A phenylalanine, set in a loop beside an isoleucine, is the landmark of this site on the target, a SUKH-3 domain-containing protein from Flavobacteriaceae. The binder was a minibinder of 63 residues in three helices.

Target sequence: MDDTKENFIHVLKDAGWHQGRNIKSKIEDNPLYKLFPKNVQNFFCEFGGLTLHVENKFEIMAIYINHFSNPKALEYYDSNTYRINDEIDLGKDDLTYYYSTLIGLQLYPVAGLIEHNTVLMDENGNFYIIDFIPQLIWISNNTFDALVKIVLGSSDISILNEHTLTWMAPVGKELNHILPLNPLFRENNPWG

Starting binder: SKKEILKEIIEAGRELREELYEKAGEDEYKRFVFGDDNKETKEIVEKYEERIKELKDLYDKED

Backbone model:
């Protein structure tokens, strides 16, 4: 029997992951690390710097998890990814800020995917993708489950309906999670 | 600039979603976002798809 979970663990180990991996000592002094909530920090401590690579029949899937120990990768994130809650432009032309404002909860970019998709977390441990359209996709509230779904693909996700400001489950399915959504956050928040 | 191009991408995406919702209705809008579009939504999507692709190419080329 070929277990999807077992196959994914092999992908992690091939990328350099092992049970108990923790790179905190390599990244904790980085100013960006200090801005993250605890579960985002924990994610980077366990998975930071890894490139997960899986080929499937439709696309080559890769996840480029931020690796603060690589100066070039850190330089990329400083300039393009982490602009929330600081002096950088917080207007509607920054997708992370735009969707954070729509759902009323700060999103933190944690990984890049092929084709300009971004993986993000919130402070509660939810995982999201912002894709090409663009749109905001909720993936999971569990790190392992989220990585499995992203790497191997899954239809068990939710997508933000920006017209109605509600979360949509797949056709014929029900939402089974309470997802963050406070569409007036921007108007009642100094974030604008 | 990249910020201006991104703003145009966001606006184009909003226009697409608004037109889908208004002309095709909520059920067909939902089918589109989950990748199960039909002839009616495809015509609407095609109006924006080329523009959005061009904007993303410009975004990648901008400093």
């Amino acid at each position: 029997m070929d277990d999807t979970k077992e196959n994914f663990i092999h992908v992690l180990k091939d990328a350099g992951w092992h049970q108990g991996r923790n790179i905190k000592s390599k990244i904790e002094d980085n100013p960006l690390y200090k801005l993250f909530p605890k579960n985002v920090q924990n994610f980077f401590c366990e998975f930071g710097g890894l490139t997960l690579h899986v080929e499937n029949k439709f696309e080559i899937m890769a996840i480029y998890i931020n690796h603060f120990s690589n100066p070039k990768a850190l330089e990329y994130y400083d300039s393009n990814t982490y602009r929330i809650n600081d002096e950088i432009d917080l207007g509607k032309d920054d997708l992370t800020y735009y969707y954070s404002t729509l759902i009323g909860l700060q999103l933190y970019p944690v990984a890049g995917l092929i084709e300009h998709n971004t993986v993000l977390m919130d402070e509660n441990g939810n995982f999201y993708i912002i894709d090409f359209i663009p749109q905001l996709i909720w993936i999971s509230n569990n790190t392992f489950d989220a990585l499995v779904k992203i790497v191997l693909g899954s239809s068990d996700i939710s997508i933000l309906n920006e017209h109605t400001l509600t979360w949509m489950a797949p056709v014929g399915k029900e939402l089974n999670h309470i997802l963050p959504l406070n569409p007036l956050f921007r108007e009642n928040n100094p974030w604008g | 600039s990249k910020k201006e191009i991104l703003k145009e991408i966001i606006e184009a995406g909003r226009e697409l979603r608004e037109e889908l919702y208004e002309k095709a209705g909520e059920d067909e809008y939902k089918r589109f976002v989950f990748g199960d579009d039909n002839k009616e939504t495809k015509e609407i999507v095609e109006k924006y798809e080329e523009r959005i692709k061009e904007l993303k190419d410009l975004y990648d080329k901008e400093d």

All structures and rankings here are computer predictions of binding, not measurements. Each variant was built on the working design, the best so far, and compared with it. Residues numbered up to 63 below are the binder's, and those from 90 upward are the target's.

The first variant was Arg14Phe/Lys56Tyr. Arg14, in helix 1, lay against the target's Tyr98 and hydrogen-bonded to it, while Lys56, in helix 3, touched Phe132 and bonded to its backbone. The pair ranked higher and became the working design. Tyr56 kept both interactions and added His116, and Ile52 gained Ile133, whereas Phe14 had no steady partner in this model. A broad ring may cover the Phe132 region better than lysine, though the two changes were not separated here.

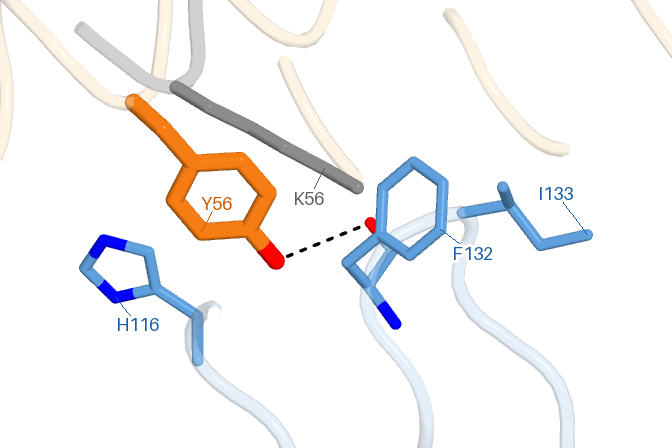
Lys56Tyr, with the old side chain gray, the new one orange, and the target's His116, Phe132 and Ile133 blue. These views use one predicted model apiece and draw its polar contacts as dashes; the text follows the consensus of the predictions, so the two can differ.

Val33Leu lengthened a helix 2 residue that rested on the target's Gln135 and Ile159. It ranked far higher and was carried forward. Leu33 settled on Met168, which Tyr29 and Lys30 left, and Tyr59 gained a hydrogen bond to the Asp93 backbone. Leucine's extra reach probably suited the flexible, nonpolar methionine and may have adjusted how the whole binder sat.

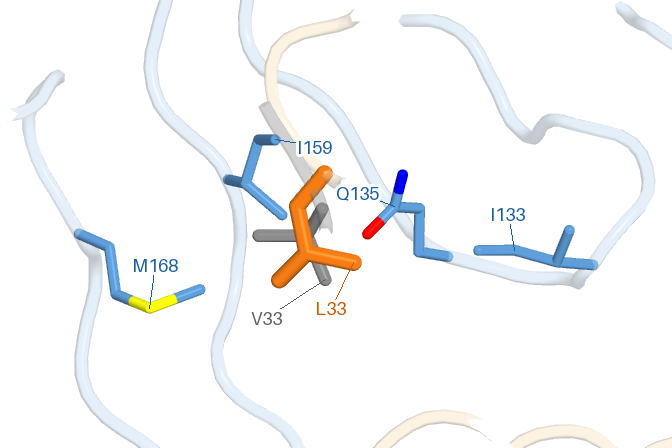
Val33Leu with the target's Ile133, Gln135, Ile159 and Met168.

Arg17His replaced a helix 1 arginine that hydrogen-bonded to the Pro134 backbone and formed a salt bridge with Glu162. The variant ranked far lower and was dropped. His17 only grazed Ile133 and Gln135. Shorter and mostly uncharged, histidine apparently could not span the two polar partners.

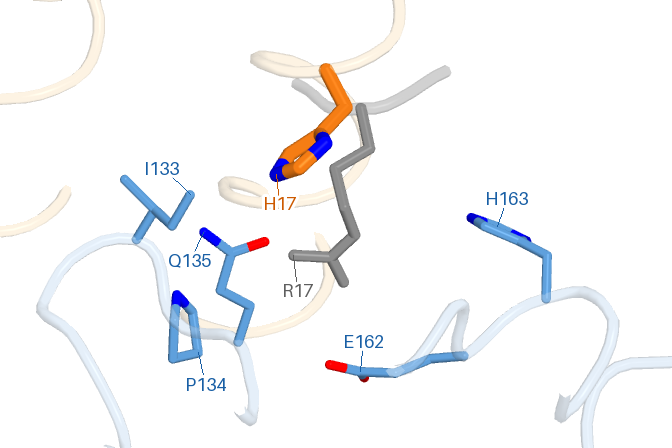
Arg17His near the target's Ile133, Pro134, Gln135 and Glu162.

In Phe14Tyr/Lys30Tyr, the outgoing Phe14 by now lay against Glu162, His163 and Trp191, and Lys30 touched Val171 and bonded to the Ala169 backbone. This combination ranked far below the working design. Tyr14 merely brushed His163, although Tyr30 kept lysine's contacts and added Met168 and a bond to the Val171 backbone. Lost packing at position 14 may have outweighed those gains, but either change could have been responsible.

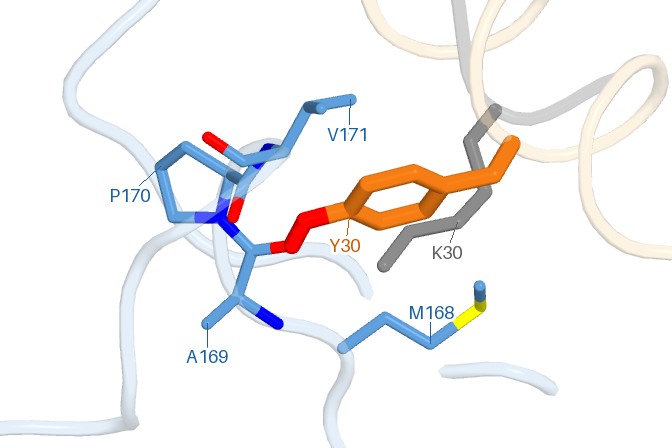
Lys30Tyr beside the target's Met168, Ala169, Pro170 and Val171.

Ile52Arg put a charge where helix 3 met the target's Phe132 and Ile133. It ranked far lower, so isoleucine stayed. Arg52 reached the same two residues, while Glu49 lost Phe132. The likely cost was holding a charged group against nonpolar side chains, which cannot replace the water it gives up.

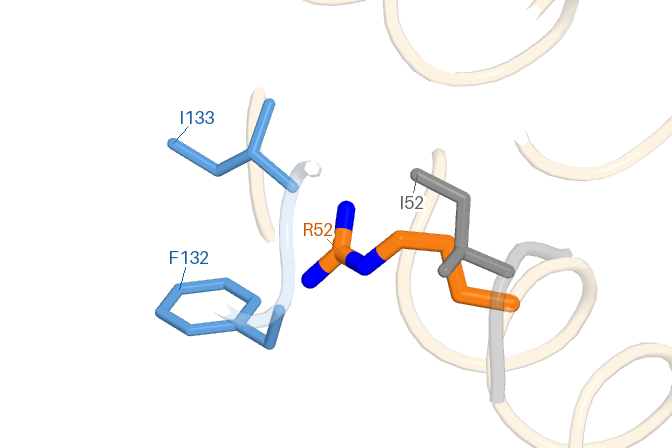
Ile52Arg with the target's Phe132 and Ile133.

Phe34Met exchanged a helix 2 ring nestled among Ile157, Ile159, Met168, Ala169 and Pro170. The result ranked lower and was set aside. Met34 lay instead against Ser154, Ser155 and Ile157, and other helix 2 contacts shifted, with Tyr29 bonding to Gln135. A flexible chain seemingly filled this hydrophobic patch less well than a flat ring.

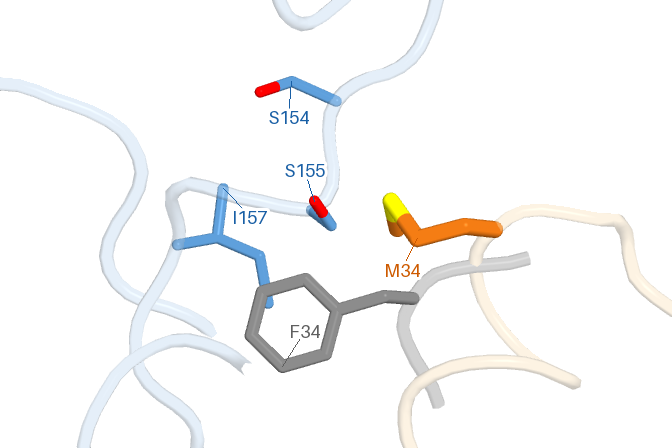
Phe34Met, with the old binder laid onto the new pose, near the target's Ser154, Ser155 and Ile157.

Thr41Leu altered a helix 3 residue with no steady target contact. It ranked higher and joined the working design. Leu41 had no steady partner either; elsewhere, Arg31 gained Val171 and Lys30 lost its bond to Ala169. These contacts do not explain the gain, though leucine favors helices more than threonine does and may have steadied the binder.

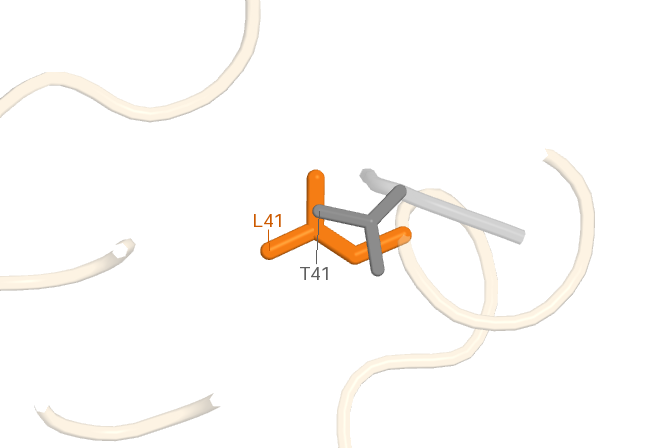
Thr41Leu, with no target residue close enough to be drawn.

Arg31Val shortened the helix 2 residue now leaning on the target's Val171. This ranked lower and was not kept. Val31 scarcely reached Val171, and Lys30 lost it too. Arginine's long hydrocarbon stem probably supplied packing that valine was too short to offer.

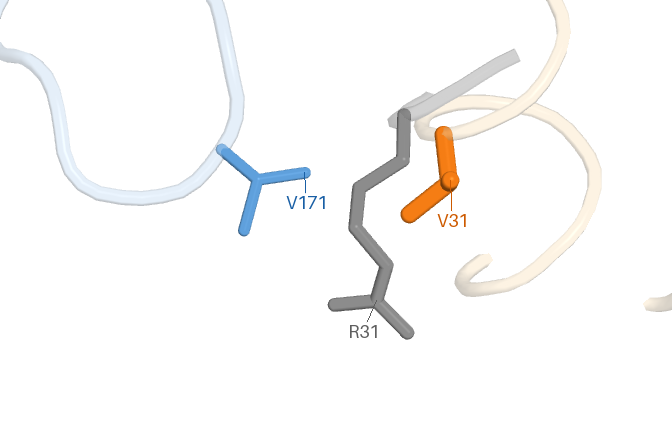
Arg31Val beside the target's Val171.

Arg17His/Phe34Tyr changed both the arginine linking Pro134 and Glu162 and the ring spanning Ile157 to Ile159 and Met168 to Pro170. It ranked far lower, leaving the working design in place. His17 again lost both polar links. Tyr34 retained much of the packing and hydrogen-bonded to the backbones of Ile157, Ile159 and Met168. Since Arg17His alone had caused a large drop, tyrosine's own effect remained unclear.

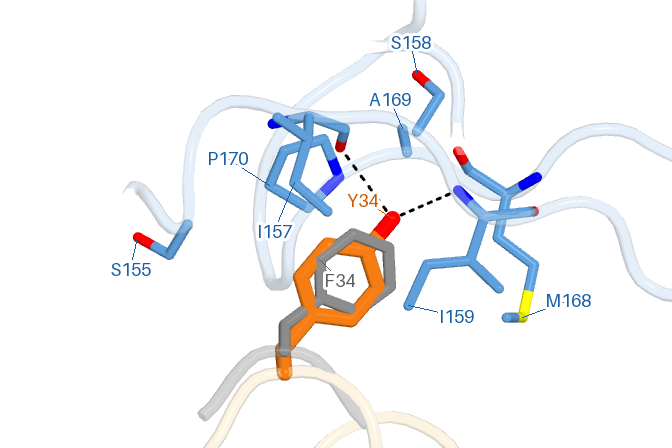
Phe34Tyr among the target's Ile157, Ile159, Met168, Ala169 and Pro170.

Arg17Lys/Phe34Lys placed lysines at the same two positions, facing Pro134 and Glu162 and the patch around Ile159. The pair ranked far lower and was discarded. Lys17 preserved the hydrogen bond and salt bridge, but Lys34 touched only Ser155. That points to the vacated hydrophobic patch as the likelier cause, without proving that lysine can stand in for Arg17.

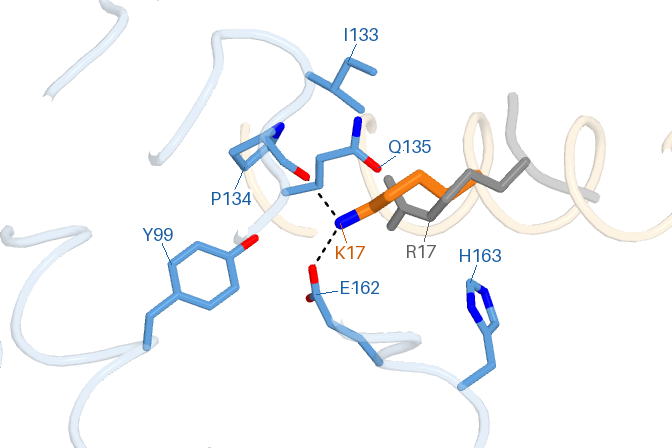
Arg17Lys with the target's Ile133, Pro134 and Glu162.

Glu18Gln/Tyr56Arg involved a helix 1 glutamate lying on His163 and the tyrosine covering His116 and Phe132. It ranked about level with the working design, which was retained. Gln18 hardly met His163. Arg56 kept tyrosine's contacts and added a bond to the Asp131 backbone, but Asp60 lost its bond to His116, so gains and losses may have cancelled.

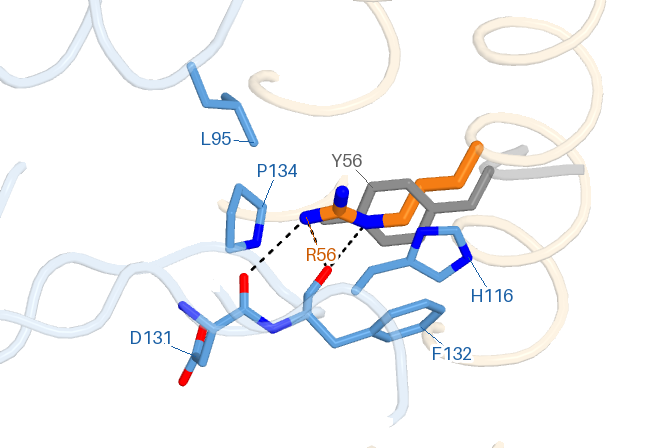
Tyr56Arg with the target's His116, Asp131 and Phe132.

Glu49Lys/Tyr56Arg combined that replacement of Tyr56 with a charge reversal at Glu49, another neighbor of Phe132. The ranking barely moved, and neither change was adopted. Lys49 touched Phe132 and Ile133, Arg56 bonded to the Asp131 and Phe132 backbones, and Asp60 again lost its His116 bond. Position 49 may pack through its hydrocarbon stem, making the charge at its tip less important.

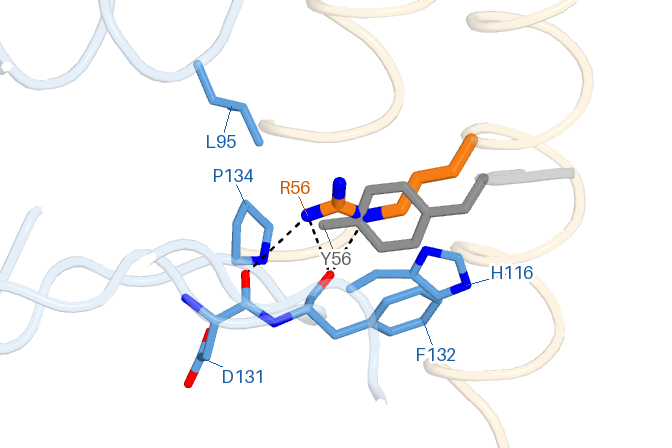
Tyr56Arg near the target's Leu95, His116, Asp131, Phe132 and Pro134.

Lys30Asn/Ile52Leu changed a lysine touching Val171 and the isoleucine against Phe132 and Ile133. It ranked about the same and was not carried forward. Asn30 bonded to the Ala169 and Val171 backbones and touched Pro170 and Val171, while Arg31 lost Val171. Leu52 kept both partners, consistent with a preference for nonpolar side chains there. The added hydrogen bonds brought no evident net benefit.

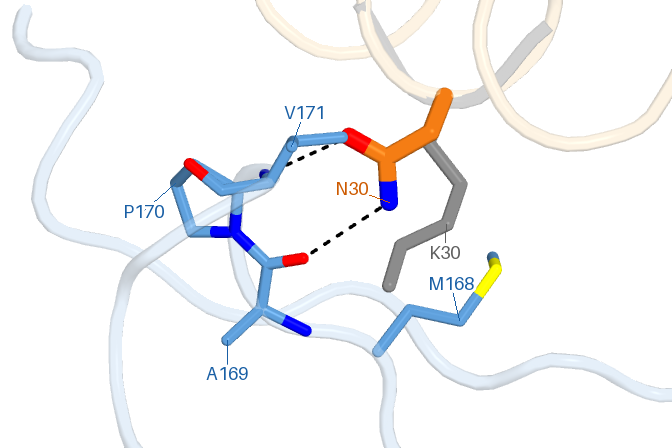
Lys30Asn alongside the target's Met168, Ala169, Pro170 and Val171.

Phe14Pro removed the ring resting on Glu162 and His163. The variant ranked far lower and was dropped. Pro14 only skimmed Glu162, and Tyr59 lost its bond to Asp93. Besides offering less surface, proline lacks the backbone hydrogen that a helix needs, so it probably distorted helix 1.

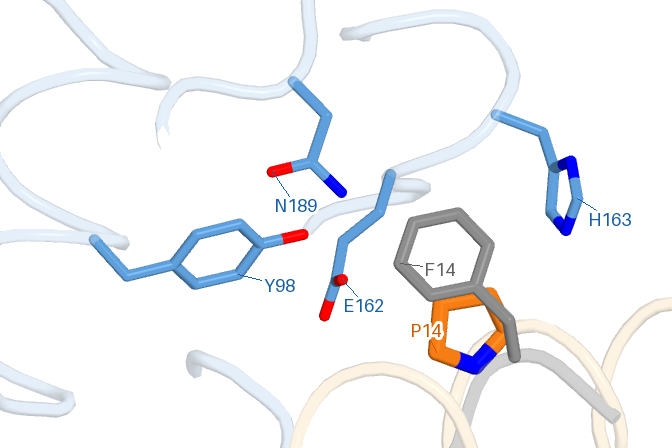
Phe14Pro with the target's Tyr98, Glu162, His163 and Asn189.

Phe14Arg restored the starting residue in place of that same ring on Glu162 and His163. It ranked lower, so Phe14 remained. Arg14 made only glancing contact with Asn189. This single change showed that phenylalanine had an advantage of its own, plausibly from laying its flat face against the target.

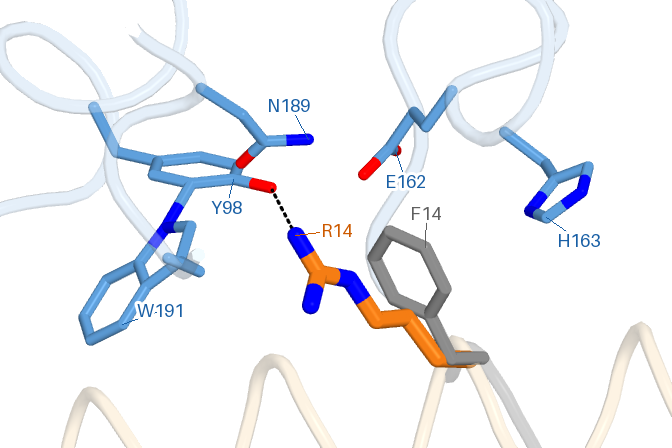
Phe14Arg near the target's Tyr98, Glu162, His163, Asn189 and Trp191.

Lys7Met/Arg17Val changed two helix 1 residues, one with no steady partner and the other tied to Pro134 and Glu162. Together they ranked far lower and were set aside. Met7 reached Trp191, but Val17 made no lasting contact. As with histidine, losing the polar links at position 17 was the likely cost, although Met7 was never tested alone.

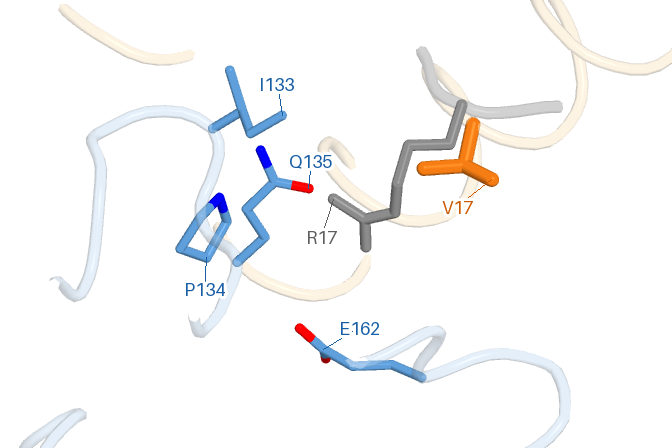
Arg17Val with the target's Ile133, Pro134, Gln135 and Glu162.

Lys3Ser trimmed a residue near the start of helix 1 that touched Gly91. Its rank was essentially unchanged, and lysine was kept. Ser3 just brushed Asp93, suggesting that the original contact at this edge contributed little.

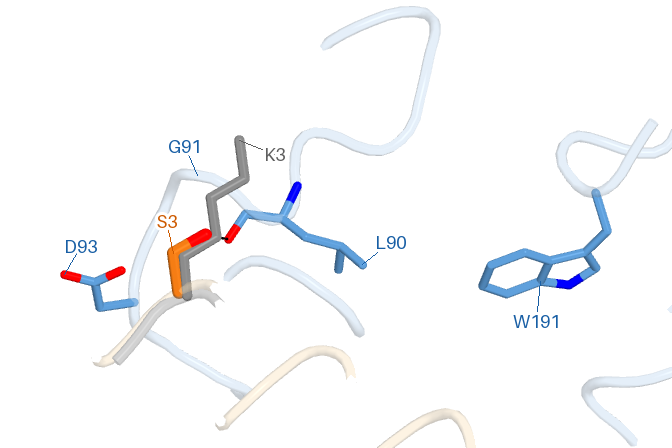
Lys3Ser near the target's Leu90, Gly91, Asp93 and Trp191.

Glu18Gln, on its own, neutralized the glutamate lying on His163. It ranked on a par with the working design and was not adopted. Gln18 made only faint contact with His163, so neither the charge nor the packing seemed important.

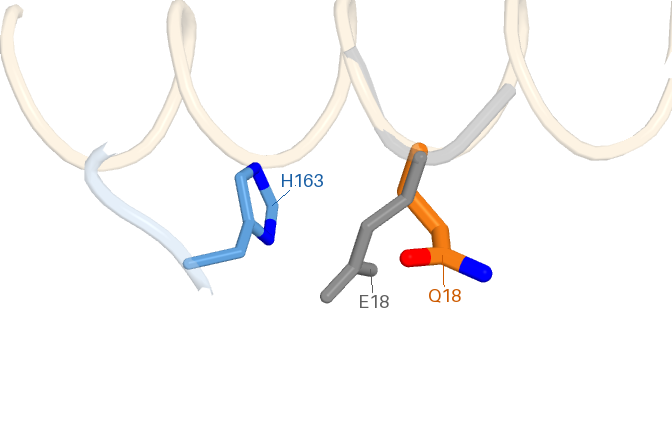
Glu18Gln beside the target's His163.

The best design overall carried Arg14Phe/Val33Leu/Thr41Leu/Lys56Tyr. It ranked far higher than the start, and its interface was predicted with confidence.

Final binder: SKKEILKEIIEAGFELREELYEKAGEDEYKRFLFGDDNKELKEIVEKYEERIKELYDLYDKED

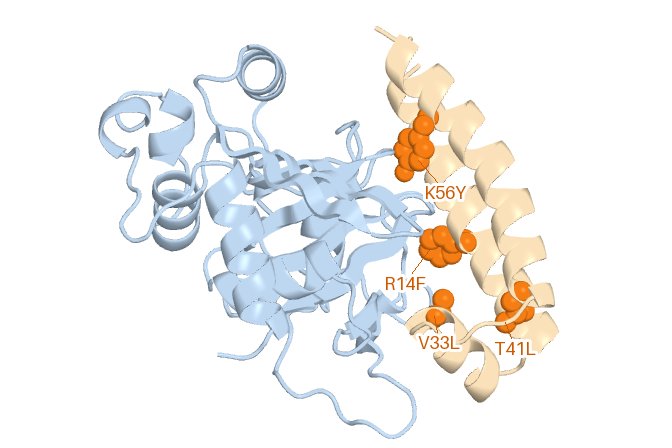
The whole final complex, with the target pale blue, the binder pale orange and the side chains that differ from the start as orange spheres.

On helix 1, the predictions favored a long, positive arginine at 17 joining the target's Pro134 backbone and Glu162, with phenylalanine at 14 against Glu162 and His163. Leu6 and Ile10 covered the region around Leu95 but were never varied. On helix 2, they favored phenylalanine at 34 in the patch around Ile159, leucine at 33 on Met168, and a long side chain at 31 reaching Val171. On helix 3, they favored leucine at 41, a nonpolar residue at 52 against Phe132 and Ile133, and tyrosine or arginine at 56 to pack on Phe132 and bond to its backbone.

Positions 3 and 18, and probably 49, tolerated the changes tried. The predictions argued against short side chains at 17 and 31, proline or arginine at 14, arginine at 52, and giving up the ring at 34.